# Designing a minibinder for a Streptomyces polyketide cyclase

The target is a polyketide cyclase from Streptomyces.

Target sequence: MAQAYWSSVFTSSADETWAVVRRFNGLPDWHPGIRASEIIEGGGGDGLIPGAVRLLTGVDGSIYRERLVGLDDAGRKLSYEIVEAPLPVCGHRSTLHVQPVADTGGAFLSRHAAFDPAEGTTAGEAATFLEAAYAPALAGLHTLLA

Starting binder: MAKRKYTLAELTRILQTSNEALANGDFELIDRLARQLENAPDDELSRVARRYLKFVAERARRRRRRRRR

Predicted complex (target, then binder):
């Protein structure tokens, strides 16, 4: 089992930051690599009930299917897993966590992913690709919340 | 001209090299790697790598502008 970790500090409050990232179907609003999101399974109209599956269409035509595993508004945590993606991973689960930074009034956002490399893939290769997919998302979030 | 697919190992090396180049301020290498991936065959992993290199190249241009002050 391999892991990937990314974090960033925002000047926006934890509540402001969480209001954006909690919207499972709202990823195109801040992820510059994703053009569209549609809830295709479960989740009610807004996709905020665990079991919801989002169909993501990348700006390059790539397709991702991801399932909401948990949404904890009190803890500001969102967990999801990859059902299908063009990445060399399997068994992937990620948790986004927003925490207040008391000294500044801003927010600390972390994303922790646990996964296995796909068959014929090293842990380093899998982690490299997963981090490549993540980095633009957090840059886009900074742009949105600036 | 027909282009062979990059292997996963080759794409990984390109991605890792681009990260090192960004850290070292080697912006010309980043641009070369981005152009290299523009010409890659259209497969799922090459798309991921290409998209990332575009992102790295844009970050490099932003850092270049800030350093010129």

All structures and binding outcomes here are computed predictions, not measurements.

## Helix 1 and the target helix bearing F129

Q: The starting binder is our template, meaning the best design so far. Does the change L11I reduce its predicted affinity for the target?

A: Yes, it reduces it sharply, so the template stays. L11, in binder helix 1, rests against target F129, whereas the I11 design cannot be placed reliably on the target. Isoleucine is just as large and also hydrophobic, but it branches next to the backbone, which suggests that shape matters here.

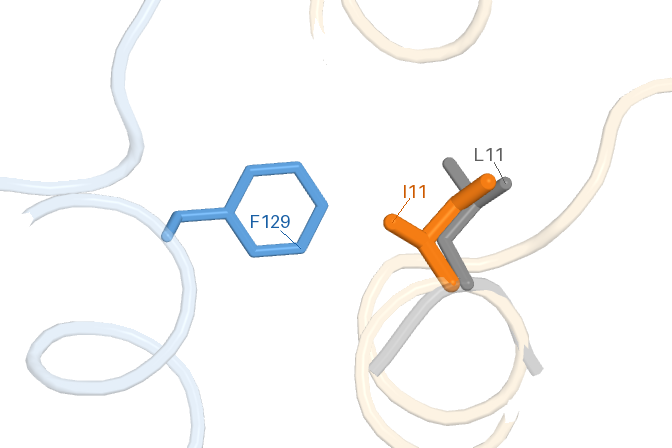
L11I laid onto the template's pose beside target F129, with the old side chain gray, the new one orange and the target blue. Each close-up shows one of several predicted models, with close polar atoms joined by dashes; the description keeps to bonds found in a majority of the models.

Q: Suppose T12D were present. Would this design be a poorer binder in the prediction?

A: Yes, a far poorer one, and the change is dropped. T12 in binder helix 1 lies against target E125 and T128. With aspartate, no dependable complex emerges. A negative charge beside E125 could be repelled, and the loss of threonine's methyl group may also cost packing.

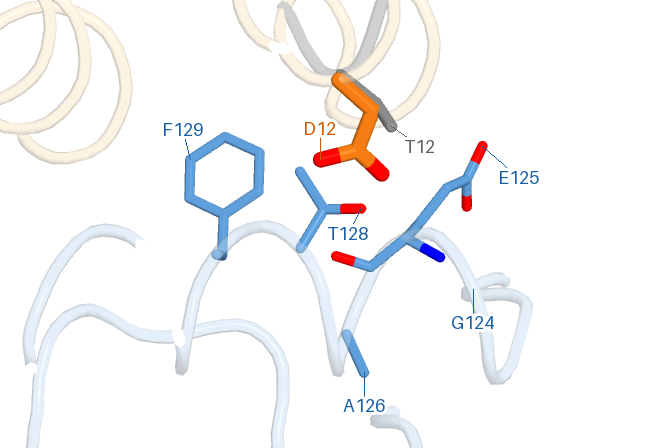
T12D laid onto the template's pose, with target E125, T128 and F129.

Q: Consider T12H. Is it predicted to raise, lower or preserve binding?

A: It lowers it greatly, and the binder keeps T12. Threonine's contacts with target E125 and T128 give way to an uncertain placement. Histidine carries no negative charge, so repulsion cannot explain both results at this position. Its ring may simply fit badly in a space suited to threonine.

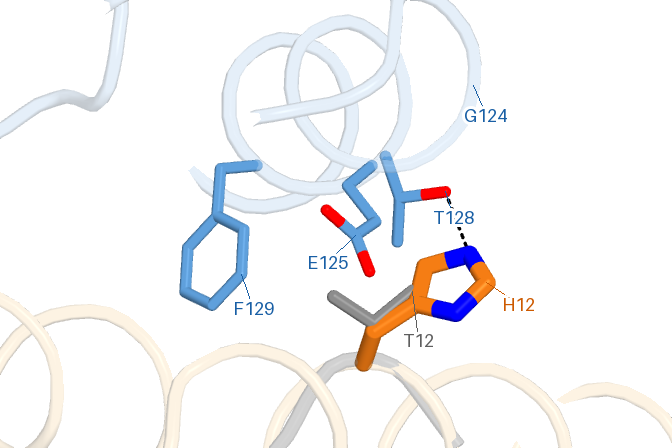
T12H with target G124, E125, T128 and F129.

Q: What does L15F do to predicted affinity for the target?

A: It lowers it steeply, leaving the template as it is. L15, a turn further along binder helix 1, meets target T128 and F129. An aromatic ring might seem a natural partner for F129, but this design finds no convincing way to sit on the target. The rigid ring may be too bulky.

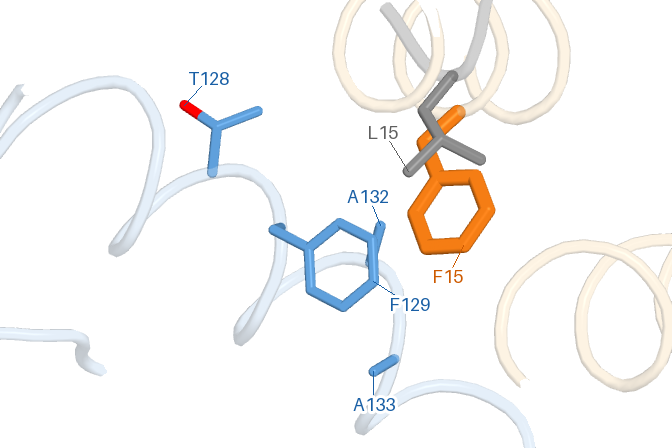
L15F with target T128, F129, A132 and A133.

## Helices 1 and 3 along the target helix

Q: True or false: relative to the template, Y52L is expected to favor binding.

A: False; it strongly disfavors it in the model, and Y52 stays. This tyrosine in binder helix 3 covers target A132 and A135, while the leucine design has no well-defined bound position. Alanines leave a shallow surface that a broad ring can plausibly cover better than a shorter leucine.

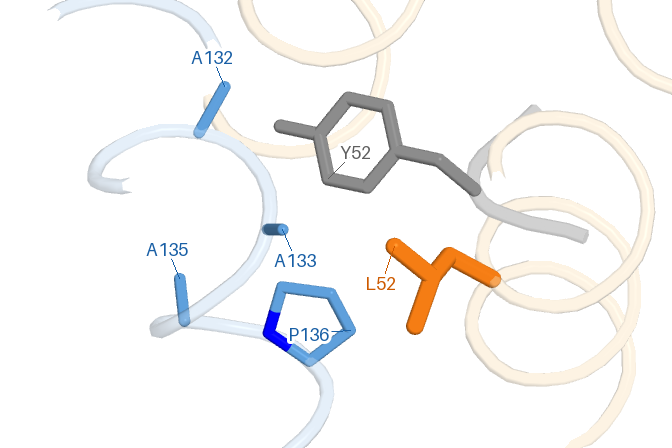
Y52L with target A132, A133, A135 and P136.

Q: Does L15M reduce the binder's predicted affinity for the target?

A: No, it raises it, and this design becomes the template. Binder M15 touches target T128 and F129 just as leucine does, so the contacts alone do not explain the gain. Methionine is unbranched and flexible, and may settle against this surface more comfortably than either leucine or phenylalanine.

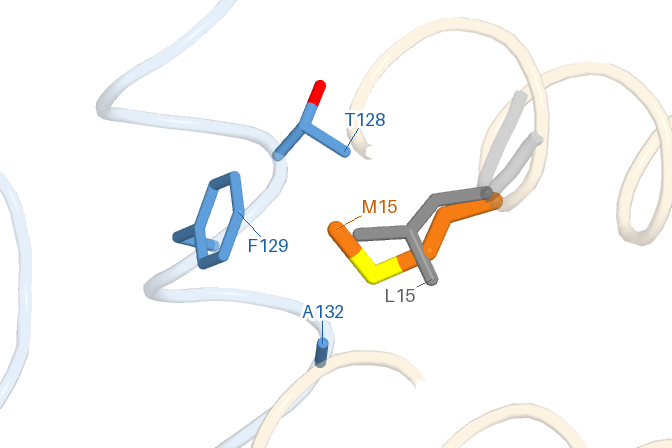
L15M with target T128, F129 and A132.

Q: Suppose Q16L, L45I and R47E were present together. Would the model see a poorer binder?

A: Yes, a much poorer one, and none is kept. In the template, Q16 of helix 1 hydrogen-bonds to target T128, while L45 and R47 of helix 3 meet target F129 and D60 respectively. The new complex is too uncertain to read. Leucine's side chain cannot form that hydrogen bond, isoleucine alters the packing shape, and glutamate brings a like charge toward D60. Any of these could contribute.

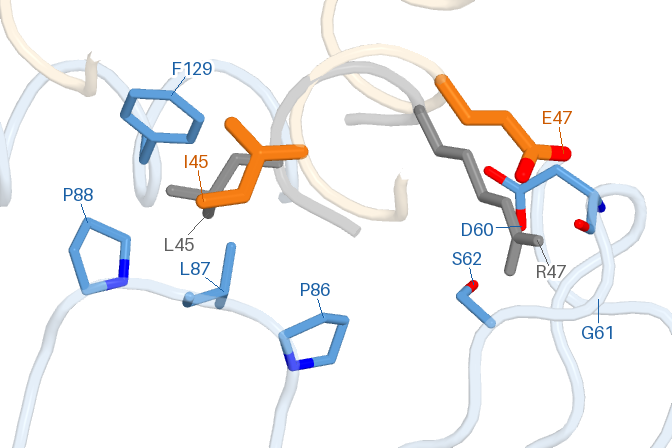
L45I and R47E laid onto the template's pose, with target D60, P88 and F129 among the residues drawn.

Q: Consider F55Y. Does it raise, lower or preserve modelled binding?

A: It lowers it by a wide margin, so F55 remains. This ring in binder helix 3 lies on target A135, P136 and A139, all nonpolar. Tyrosine adds only a hydroxyl, yet the binder's placement becomes unreliable. A polar group may be awkward there in this template, though the contacts do not establish a cause.

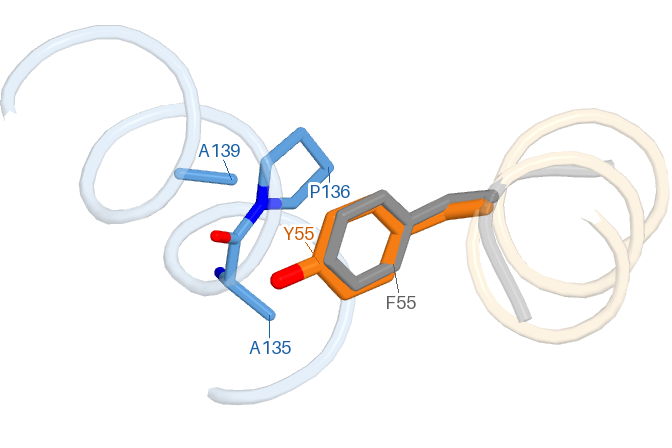
F55Y laid onto the template's pose, with target A135, P136 and A139.

## The start of helix 1, near target E125

Q: Tell me what T12S does to computed affinity.

A: It lowers it greatly, and the template is unchanged. Serine keeps the hydroxyl of binder T12 and lacks only its methyl group, yet the fit against target E125 and T128 is no longer predicted with confidence. Together with aspartate and histidine, this suggests that threonine's small, branched shape is what suits the site.

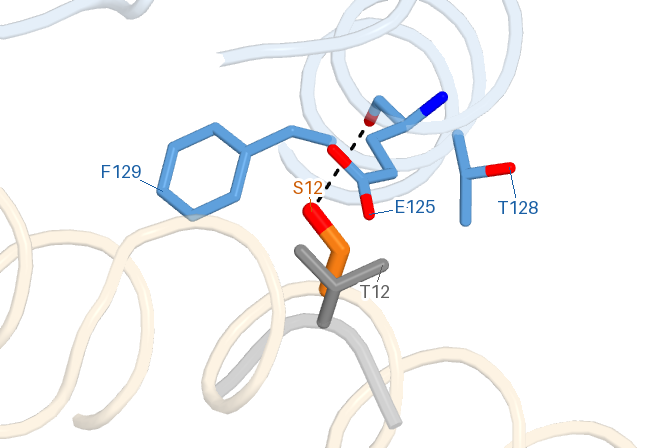
T12S with target E125, T128 and F129.

Q: True or false: L8V, T12D and L45Q together would favor predicted binding over the template.

A: False; they heavily disfavor it and are discarded. L8 in binder helix 1 nestles among target P88, T121, E125 and F129. Binder T12 meets target E125 and T128, and binder L45 meets target F129. No trustworthy arrangement replaces these contacts. T12D is already damaging alone in the starting binder, so this result says little about the smaller valine or the polar glutamine.

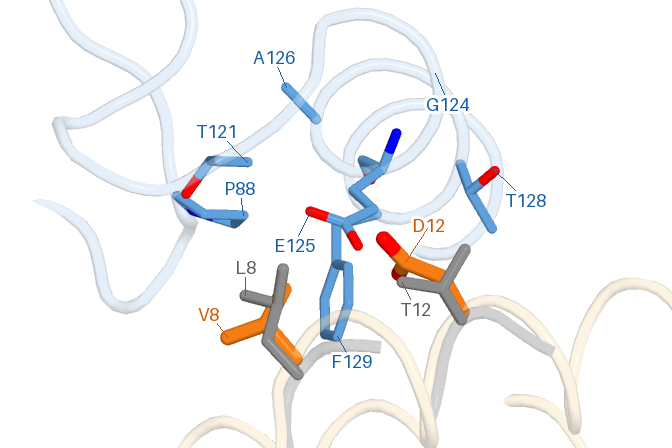
L8V and T12D laid onto the template's pose, with target P88, T121, E125, T128 and F129.

Q: Does L8Q reduce the binder's expected affinity?

A: Yes, it reduces it severely, and L8 is retained. Leucine fills the space between target P88, T121, E125 and F129, whereas glutamine leaves the model unsure where the binder sits. Burying an amide beside proline and phenylalanine probably costs hydrogen bonds to water without replacing them.

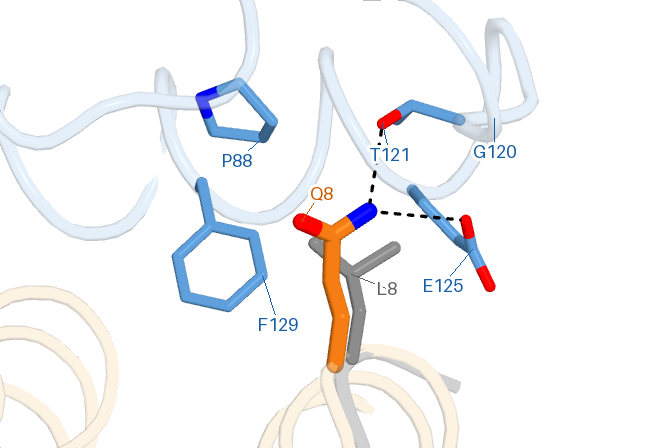
L8Q with target P88, T121, E125 and F129.

Q: Suppose A9W were present. Would the design be predicted to bind more poorly?

A: Yes, far more poorly, so A9 stays. This alanine in binder helix 1 only grazes target E125, and the tryptophan design yields no credible complex. A light contact need not mean spare room: the large indole may crowd the edge of the interface.

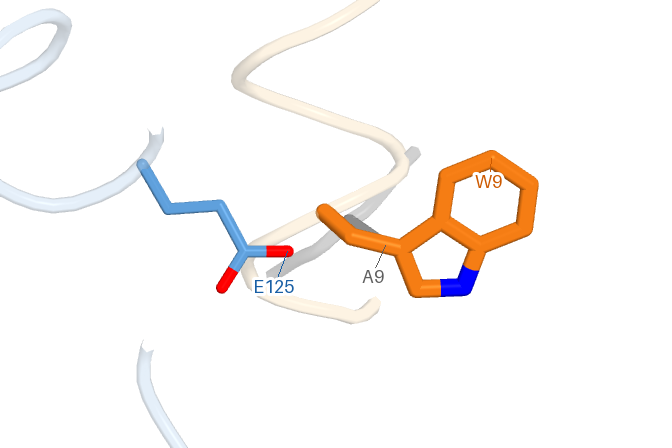
A9W laid onto the template's pose beside target E125.

## The target loops around P88 and D60

Q: Consider L45Y. Does it raise, lower or preserve predicted binding?

A: It raises it, and Y45 joins M15 in the template. Just before this change, binder L45 leans only on target F129. Tyrosine keeps that contact and extends across target P86, L87 and P88. Aromatic rings often pack well against proline, which may explain the gain. Further along helix 3, binder R51 also picks up packing against target D60 and a hydrogen bond to target S62.

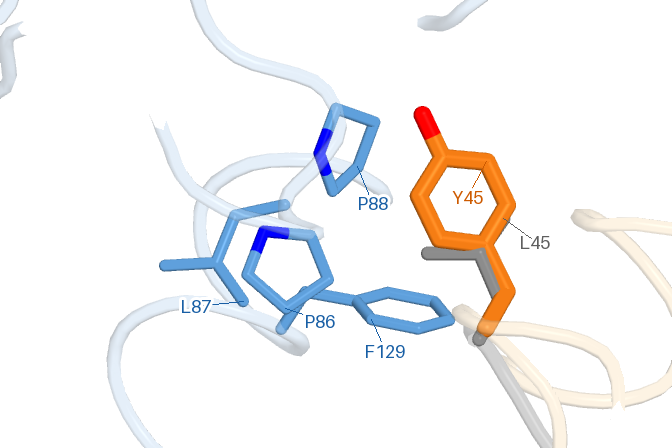
L45Y with target P86, L87, P88 and F129.

Q: What do L8E, M15V and E44F together do to predicted affinity?

A: They lower it drastically, and none carries forward. The template's L8 sits among target P88, T121, E125 and F129, its M15 against target T128 and F129, and its E44, in helix 3, against target P86. The changed binder has no settled position. Glutamate near target E125 and a short valine in place of methionine are both plausible liabilities, but their effects cannot be separated from that of E44F.

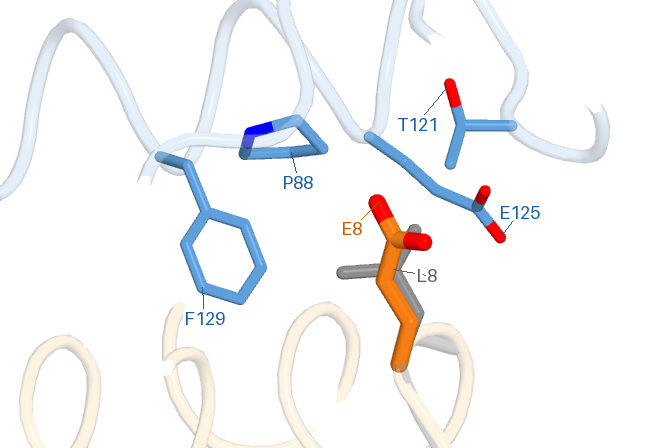
L8E laid onto the template's pose, with target P88, T121, E125 and F129.

Q: True or false: relative to the template, L8I, E44A and R51S would favor modelled binding.

A: True, and all three enter the template. Binder I8 keeps target E125 and F129 but lets go of P88 and T121. Binder A44 only brushes target P86, where glutamate packs more fully. Binder R51 has packing and a salt bridge with target D60, plus hydrogen bonds to target S62 and Y64; serine replaces all this with a hydrogen bond to D60. Meanwhile, binder V48 gains contact with target P86.

The contacts mostly thin out, so they do not readily explain the improvement. Shorter side chains may let helix 3 settle closer, but no single change can take the credit.

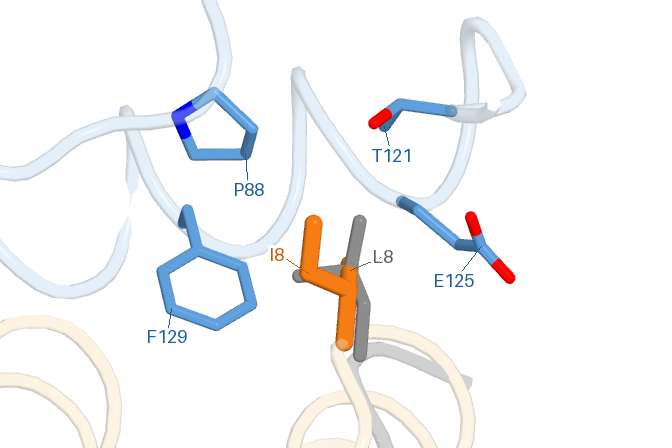
L8I with target P88, T121, E125 and F129.

## Along the face of helix 3

Q: Do A44P, S51Q and F55Y reduce the binder's predicted affinity?

A: No, they leave it about as it is, and the template stands. Binder P44 skims target P86 much as alanine does. Binder Q51 loses serine's hydrogen bond and only brushes target V59 and D60, while binder Y55 keeps target A135 and P136 but not A139. F55Y alone is very costly in an earlier template, so its effect apparently depends on the surrounding sequence.

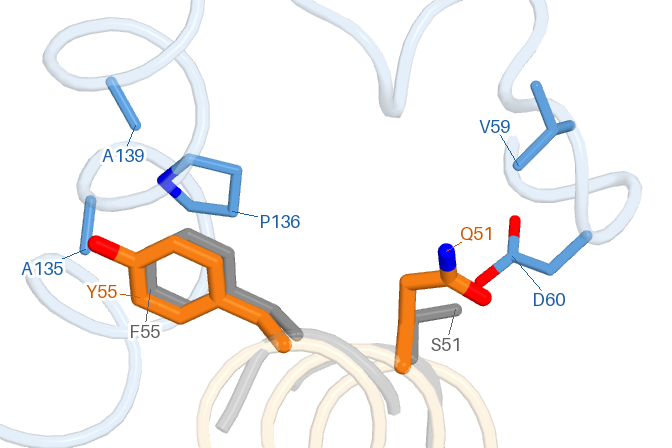
F55Y and S51Q with target V59, D60, A135, P136 and A139.

Q: Suppose V48I, S51Q and F55Y were present. Would we expect a poorer binder?

A: Yes, the prediction is poorer, and the design is set aside. Binder I48 holds target L87 and F129 but loses valine's contact with P86. Binder Q51 again just grazes target V59 and D60, and binder Y55 covers target A135, P136 and A139. New packing of binder R47 on target D60 and binder Y52 on target A135 does not compensate.

The larger isoleucine is a reasonable suspect, since the previous design tolerates the other two changes. That design also carries A44P, however, so V48I is not isolated.

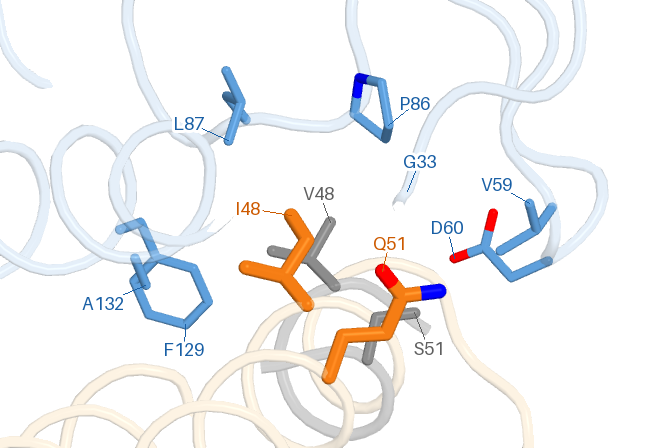
V48I and S51Q with target V59, D60, P86, L87 and F129.

## Helix 2 and the helices facing the target

Q: Consider E28D. Is it expected to raise, lower or preserve binding?

A: It roughly preserves it, and the template keeps E28. This position in binder helix 2 makes no lasting contact with the target as either residue. Shortening a side chain away from the interface while keeping its charge presumably alters little.

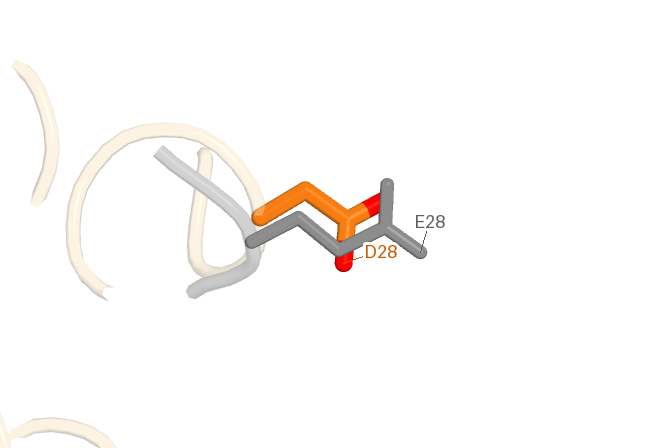
E28D, with no target residue near enough to be drawn.

Q: Tell me what I8L, T12I and Y45I do to computed affinity.

A: They lower it greatly, and the template holds. Its I8 touches target E125 and F129, its T12 touches target E125 and T128, and its Y45 spans target P86, L87, P88 and F129. The new design cannot be positioned with any certainty. Leucine at position 8 serves in earlier templates, so losing the tyrosine ring or threonine's hydroxyl seems a likelier cause, though neither change is tested alone.

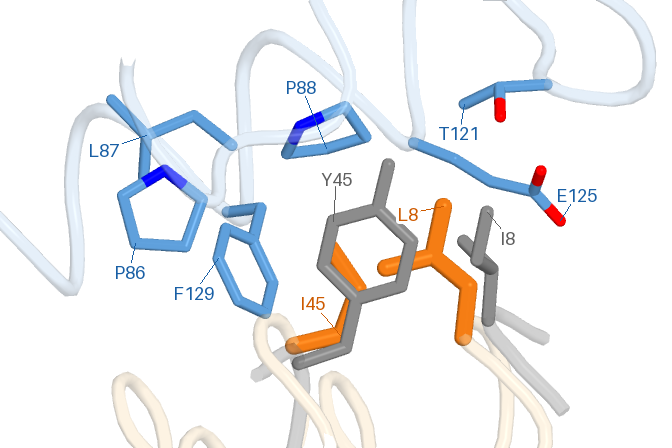
I8L and Y45I with target P86, L87, P88, T121, E125 and F129.

## The interface as a whole

The best design carries L8I, L15M, E44A, L45Y and R51S. It is predicted to bind far better than the starting binder, and its interface is modelled with confidence.

Final binder: MAKRKYTIAELTRIMQTSNEALANGDFELIDRLARQLENAPDDAYSRVARSYLKFVAERARRRRRRRRR

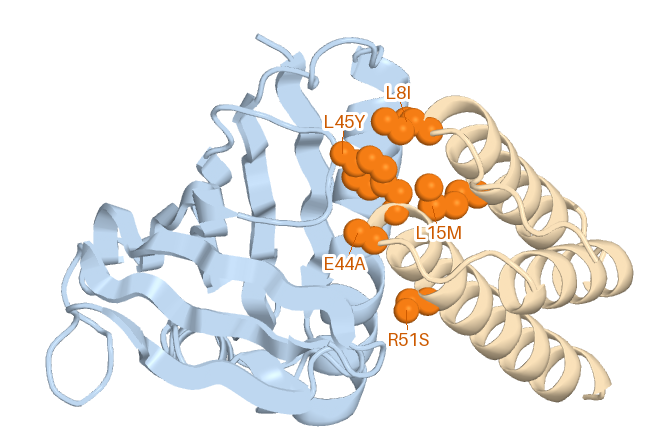
The final complex, with the target pale blue, the binder pale orange and the side chains that differ from the start as orange spheres.

The predictions favor a hydrophobic cluster around target F129, built from binder I8, L11, M15, Y45 and V48. Shape matters within it: isoleucine or leucine at 8, leucine at 11, flexible methionine at 15, and probably valine at 48. At 45 they favor tyrosine, whose ring also reaches the target loop from P86 to P88.

Around this cluster, the favored binder keeps T12 against target E125 and T128, and aromatic Y52 and F55 over the target's nonpolar surface from A132 to A139. Binder Q16 and S51 supply hydrogen bonds to target T128 and D60 respectively, although neither is tested alone. A salt bridge to D60 appears dispensable.

The predictions argue against polar residues at binder position 8, isoleucine at 11, bulky rings at 9 or 15, leucine at 52, and replacing T12, even with serine. Tyrosine at 55 is tolerated in one combination, but phenylalanine remains the safer choice.